# Side-chain requirements of a minibinder for programmed cell death protein 5

The target was programmed cell death protein 5 from Deuterostomia, a protein associated with apoptosis, and the sequence used may represent only one domain of it. The site examined comprised helical segments rich in glutamine and methionine, together with an adjoining loop.

Target sequence: MSNDAALDELRRQRMSQLQGGQQQQQQRQQMEEMTNSMLGQILDQSARARLNNVALVNPQKAKQTEAMLMQMARSGKIQSKLNESSLGDILNQIASTQKKTTVKFERRRVMDSDDSESD

The starting design was a 72-residue minibinder with two helices joined by a loop.

Starting sequence: NRDELEENDRLLRKFEAMEQSLQQSVAERRRQGGVSEEELREDAELLEKLQLFVDFFYQLRKRLLRKAAASS

Here is the predicted structure of the unmutated complex.
């Protein structure tokens, strides 16, 4: 008698579960679209292509570069589209920071000033 | 110019709708309860990032309008 009602209830439960997962994935995709739209407004075509290649090889570096570009854009430092050369300088600056961090993993120099104050 | 302004306005409307949708989703998850501290932090970070994108396109819109005004 209530087979149709039980089936409708089960289907509703599954739709609710699928909606939750799809919503998160949809939000992720939309964030990527927004990032791409912003990059298209601040990078020229050649710079955009270079950043895309970086994202394939080193996604973490690409994300760091995107964050820096967004911060620069908000500060008003980007008044015209950046070319490939300007992007290259930013990528090198980020690489130098990573290299600097790697070279500076001599933790003793950094730890000496804060070693005894942790509580 | 006008094409850039139209595209900017389209993107801005899209992103504002996404911000509103995310706010509603966050509010619903809070209402249901059982949301972990990490999930709350992730929601806040996502909302903040959306607001930064909206702000970016507002700033770009202002620049495009000044450019159009200077041309006329």
């Amino acid at each position: 008698m209530s087979n149709d009602a039980a089936l409708d209830e089960l289907r509703r439960q599954r739709m609710s579960q699928l909606q939750g997962g799809q919503q998160q994935q949809q939000q992720r995709q939309q964030m990527e679209e927004m990032t791409n739209s912003m990059l298209g407004q601040i990078l020229d075509q050649s710079a955009r292509a270079r950043l895309n290649n970086v994202a394939l090889v080193n996604p973490q570096k690409a994300k760091q570069t995107e964050a820096m570009l967004m911060q620069m854009a908000r500060s008003g430092k980007i008044q015209s589209k950046l070319n490939e050369s300007s992007l290259g300088d930013i990528l090198n600056q980020i690489a130098s920071t990573q290299k600097k961090t790697t070279v500076k993993f001599e933790r003793r120099r950094v730890m000496d000033s804060d070693d005894s104050e942790s509580d | 110019n006008r094409d850039e302004l139209e595209e900017n306005d389209r993107l801005l409307r899209k992103f504002e709708a996404m911000e509103q949708s995310l706010q509603q989703s966050v509010a619903e998850r809070r209402r249901q309860g059982g949301v972990s501290e990490e999930e709350l932090r992730e929601d806040a970070e996502l909302l903040e990032k959306l607001q930064l994108f909206v702000d970016f396109f507002y700033q770009l819109r202002k620049r495009l309008l000044r450019k159009a005004a200077a041309s006329s």

All structures and outcomes described here were computed, and none was measured experimentally. Each variant was built on the best design so far, termed the current lead, and compared with it. The starting design, which could not be placed on the target with confidence, was the first to hold that role.

## Along the binder's second helix

According to the prediction, the R63M variant bound the target no differently from the current lead. It exchanged a positive charge in the second helix for a flexible nonpolar chain, but the binding mode remained uncertain and the substitution was not kept.

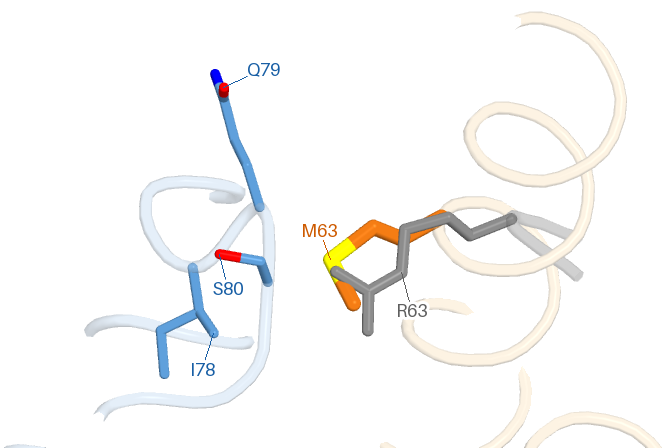
R63M near target I78, Q79 and S80, with the old side chain in gray, the new one in orange and target residues in blue. These views use one predicted model apiece and draw its polar contacts as dashes; the text counts only contacts that most of the models share.

R63S was expected to leave affinity essentially unchanged. A small polar residue settled the binding mode no more than methionine had, suggesting that this arginine was not the main obstacle.

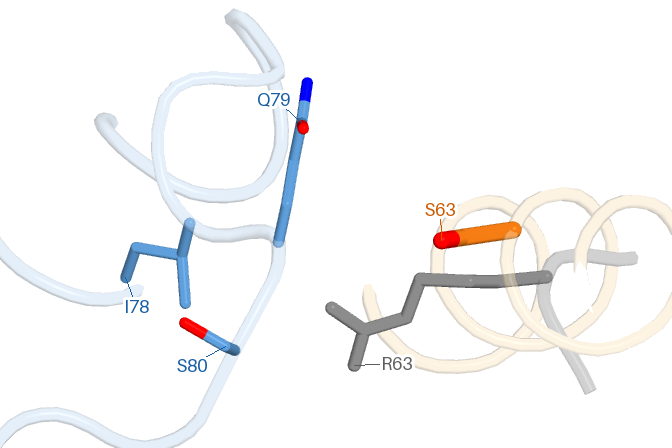
R63S near target I78, Q79 and S80.

After F15Y and F56M, the binder was predicted to hold the target about as tightly as the current lead. This variant could nevertheless be placed. In the first helix, Y15 lay against target M34 and S37 and hydrogen-bonded to the serine, while M56 in the second met target M38, M70, A73 and R74. Plausible contacts did not amount to a gain, and the pair was set aside.

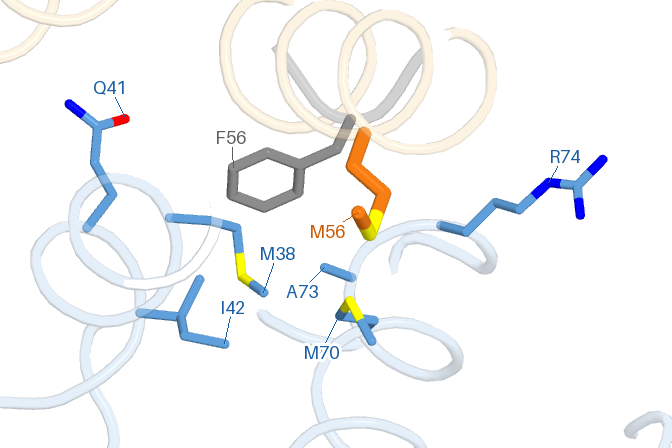
F56M among target M38, Q41, I42, M70, A73 and R74.

The F56G variant was modelled as binding no differently from the current lead. Glycine removed the ring and generally destabilizes helices, but with neither design reliably positioned, the result said little about the value of F56.

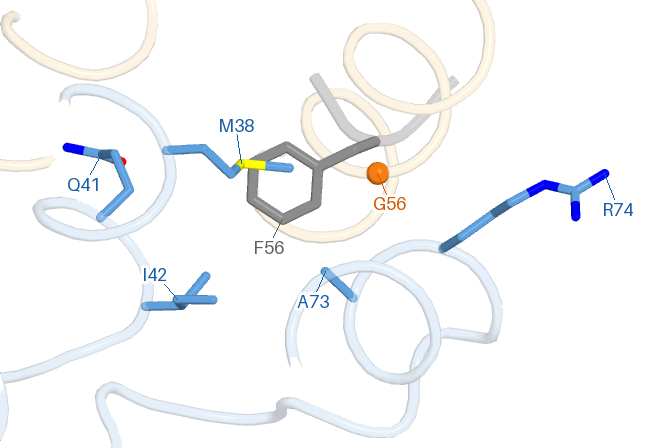
F56G near target M38, Q41, I42, A73 and R74.

L50I with D55G, both in the second helix, was expected to leave affinity intact. The binder acquired a defined position, with I50 against target M31 and M34 and G55 making no persistent contact. Neither substitution was carried forward.

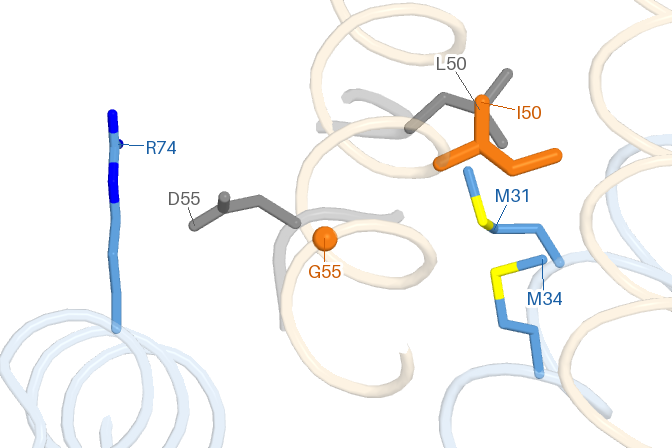
L50I and D55G with target M31, M34 and R74.

## The first helix and its pairing with the second

After M18T, the predicted hold on the target was about as tight as that of the current lead. The shorter, branched threonine in the first helix touched target M34, giving an identifiable contact without an advantage.

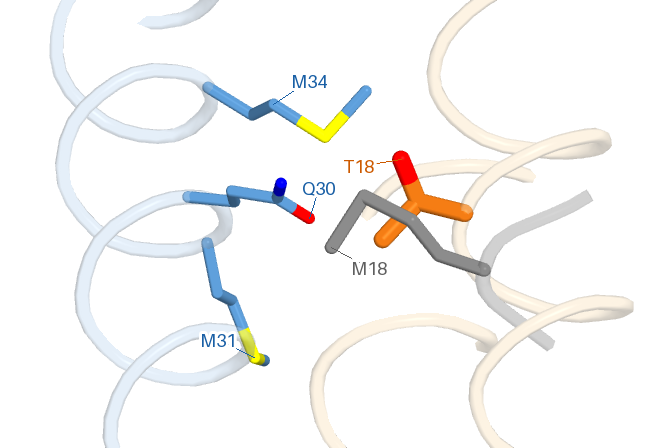
M18T near target Q30, M31 and M34.

According to the prediction, the variant combining L22I and L60F bound much as the current lead did. I22 in the first helix rested on target Q27, and F60 in the second on target Q41. Glutamine's methylene groups can support nonpolar neighbours in this way, but the pair was not adopted.

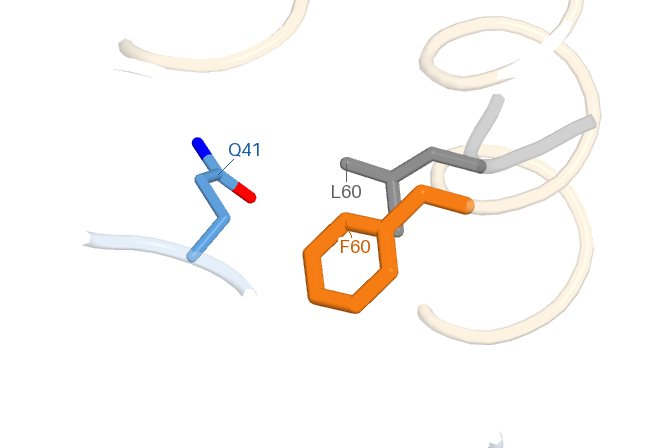
L60F beside target Q41.

L50F with F56R was expected to lower affinity. The variant put a bulky ring and a positive charge into two hydrophobic positions of the second helix. Either might have been unfavorable, but no dependable binding mode was available to show which.

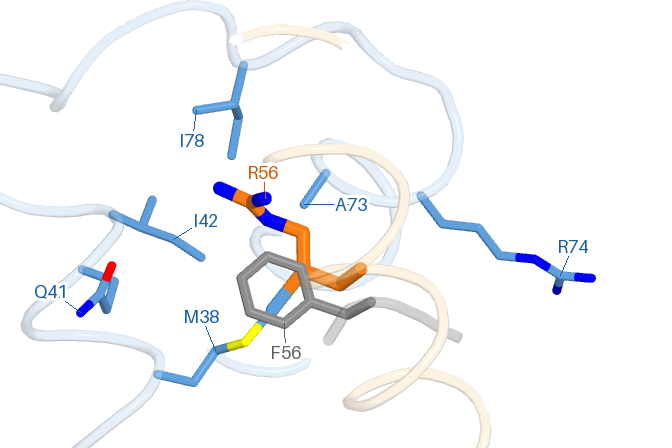
F56R near target M38, Q41, I42, A73, R74 and I78.

After S25L and R29L, the binder was predicted to hold the target more loosely than the current lead. Both replaced polar residues late in the first helix with leucine. Losing hydrogen-bonding groups may have mattered, although the binder's uncertain placement left this unresolved.

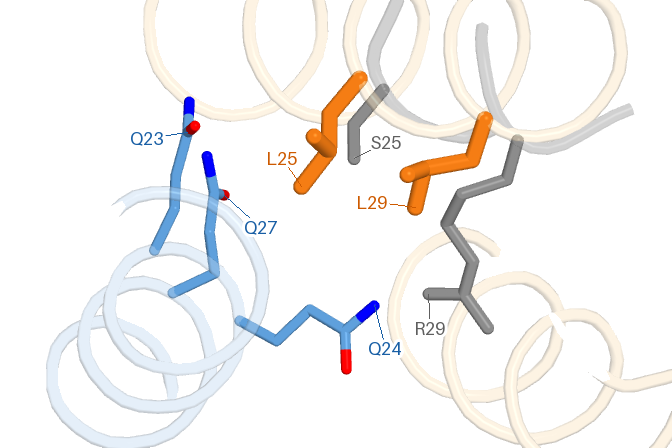
S25L and R29L near target Q23, Q24 and Q27.

The variant carrying L11K and G34Q was computed to bind no differently from the current lead. A charge in the first helix and a less flexible residue in the binder's loop left its position as uncertain as before.

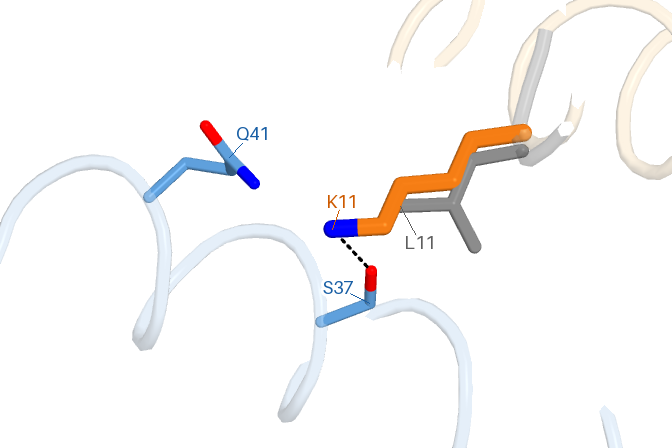
L11K near target S37 and Q41.

K14G with L22D was expected to reduce affinity. Glycine and aspartate both favor helices less than the residues they replaced, so the first helix may have been weakened. There were no trustworthy contacts against which to test that inference.

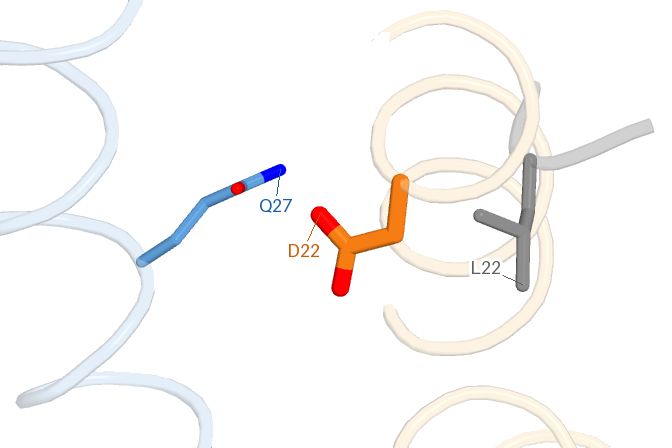
L22D near target Q27.

After F15L, the binder was predicted to hold the target far more tightly than the current lead. The previously uncertain binding mode became defined, with L15 against target M34. Leucine remained hydrophobic while shedding the wide aromatic ring, which may have let the first helix seat more closely. The earlier tyrosine, tested alongside F56M, had kept a ring and brought no gain. The F15L variant became the current lead.

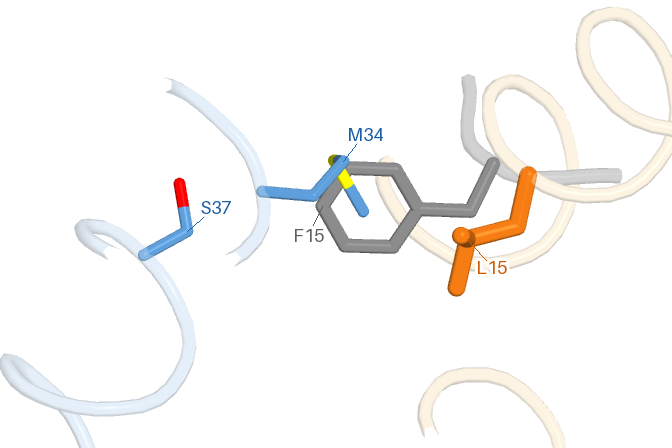
F15L beside target M34 and S37.

## The methionine surface and its polar border

According to the prediction, the variant with F53H and F56W bound far worse than the current lead. Binder F53 had lain among target M31, M34, T35, M38 and M70, and binder F56 against target M38, Q41, I42 and A73. With both replaced, the binder could no longer be placed reliably. Histidine's polarity may have suited the methionines poorly, or tryptophan may have been too large, but the effects were not separable.

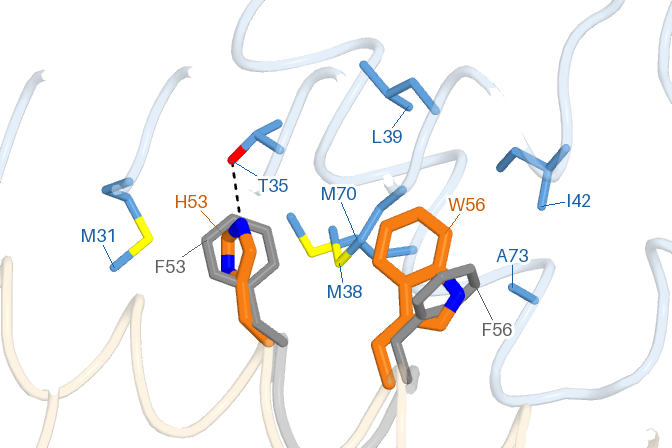
F53H and F56W with target M31, T35, M38, L39, I42, M70 and A73.

L22I with F53L was expected to raise affinity. Binder L22 had only grazed target Q27, whereas I22 packed against it. L53 gave up phenylalanine's contact with target T35 but retained M31, M34, M38 and M70, suggesting that an aliphatic side chain was sufficient among these pliable methionines. L22I had been neutral alongside L60F in an earlier background, so neither substitution could be credited alone. Both entered the current lead.

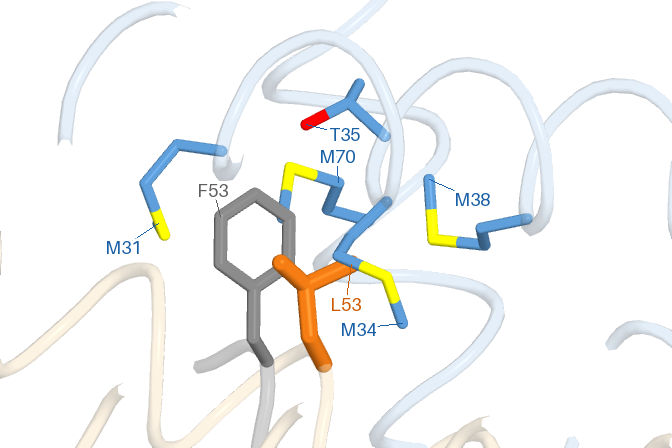
F53L among target M31, M34, T35, M38 and M70.

After M18Y, the modelled hold on the target was far looser than that of the current lead. Binder M18 had contacted target Q30, M31 and M34. Tyrosine kept Q30 and M31, lost M34, and both touched Q27 and hydrogen-bonded to its backbone. A salt bridge between binder K14 and target E33 also disappeared. The rigid ring may have shifted the helix at a cost that the new hydrogen bond could not repay.

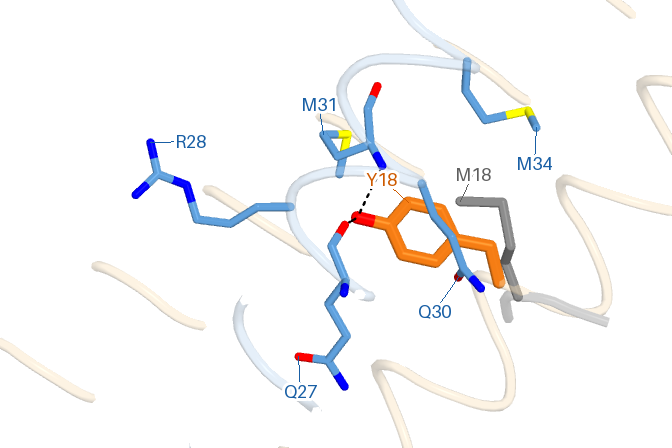
M18Y with target Q27, R28, Q30, M31 and M34.

The variant combining F57Y and R63K was predicted to bind worse than the current lead. In the second helix, F57 had packed against target S37 and M38, whereas Y57 formed hydrogen bonds to S37 and the backbone of target M34. At binder position 63, the backbone hydrogen bond moved from target I78 to Q79. Binder K14 lost its salt bridge to target E33, and binder M18 its contact with target M34. Trading packing for polar bonds may have been unfavorable, though the lysine could also have contributed.

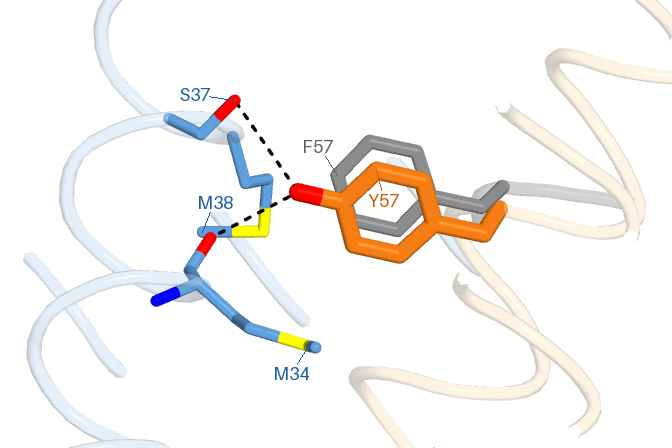
F57Y with target M34, S37 and M38.

F57H was expected to lower affinity. Histidine gave up the packing against target S37 and M38 and only brushed Q41, and the bridge from binder K14 to target E33 was again lost. This single substitution supported the inference that position 57 favored a nonpolar ring over one bearing polar groups.

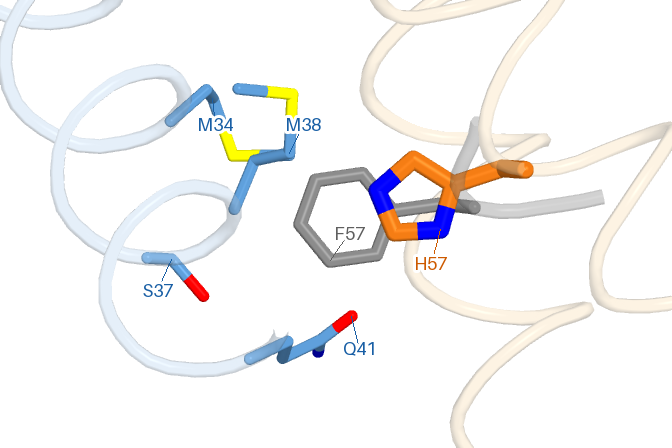
F57H with target M34, S37, M38 and Q41.

After I22F, the binder was predicted to hold the target more loosely than the current lead. Both side chains rested on target Q27, so the contacts did not explain the decline. The ring may simply have been too bulky.

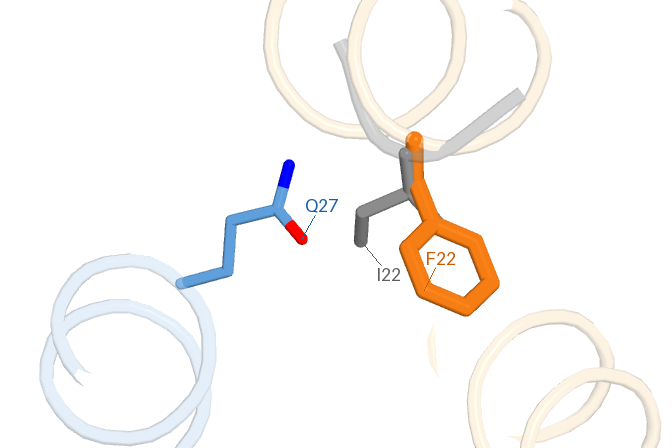
I22F beside target Q27.

According to the prediction, the variant with M18L and Q59L bound better than the current lead. L18 retained target Q30 and M31 and exchanged M34 for Q27. The loss of M34, shared with tyrosine, was therefore not necessarily harmful. In the second helix, Q59 had grazed target R74, and L59 made similarly light contact with target A73, R74 and G76. Elsewhere, binder I22 reached target M31, binder S25 hydrogen-bonded to target Q27, and binder L52 met target Q71. These additions suggested closer seating of both helices, without isolating either substitution as the cause. Both were retained.

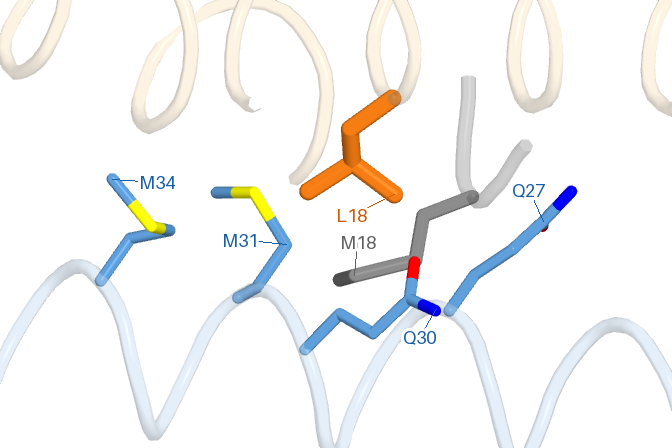
M18L with target Q27, Q30, M31 and M34.

## The interface as a whole

The best design carried F15L, M18L, L22I, F53L and Q59L. It was predicted to bind far better than the starting design, with a confidently modelled interface.

Final sequence: NRDELEENDRLLRKLEALEQSIQQSVAERRRQGGVSEEELREDAELLEKLQLLVDFFYLLRKRLLRKAAASS

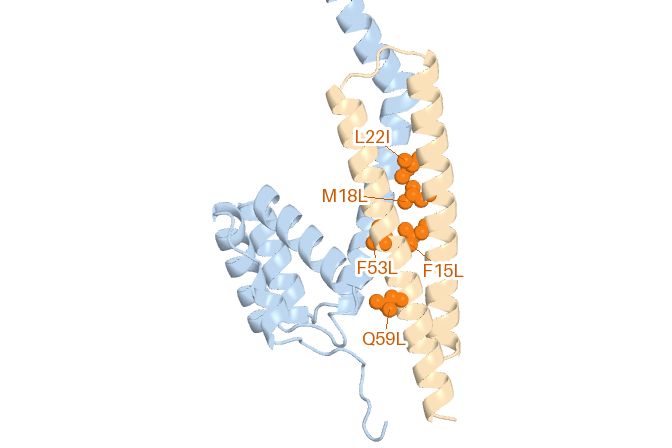
The final complex, with the target in pale blue, the binder in pale orange and side chains differing from the start as orange spheres.

The predictions favored a hydrophobic face of moderate bulk over the target's methionines. On the binder's first helix, L11 and L15 covered target M34, while L18 and I22 met target Q27 and M31. Leucine at position 15 was the only gain traced to a single substitution. On the second helix, L53 contacted target M31, M34, M38 and M70, flanked by binder L46, L50 and L52. Binder F56 and F57 supplied nonpolar rings beside target M38, and binder L60 rested on target Q41.

Polar contacts bordered this core, although their individual contributions were not established. Binder S21 and S25 hydrogen-bonded to target Q27, and binder R63 to the backbone of target G76 and I78. Binder E42, K49 and D55 formed salt bridges with target R28, E66 and R74, respectively.

The predictions disfavored aromatic bulk at binder positions 15, 18 and 22 and polar rings at 57. Paired substitutions gave more tentative grounds to avoid aspartate at 22, leucine at 25, histidine at 53, and arginine or tryptophan at 56. Overall, they favored compact aliphatic side chains on the first helix and at 53, phenylalanine retained at 56 and 57, and complementary polar groups around the edge.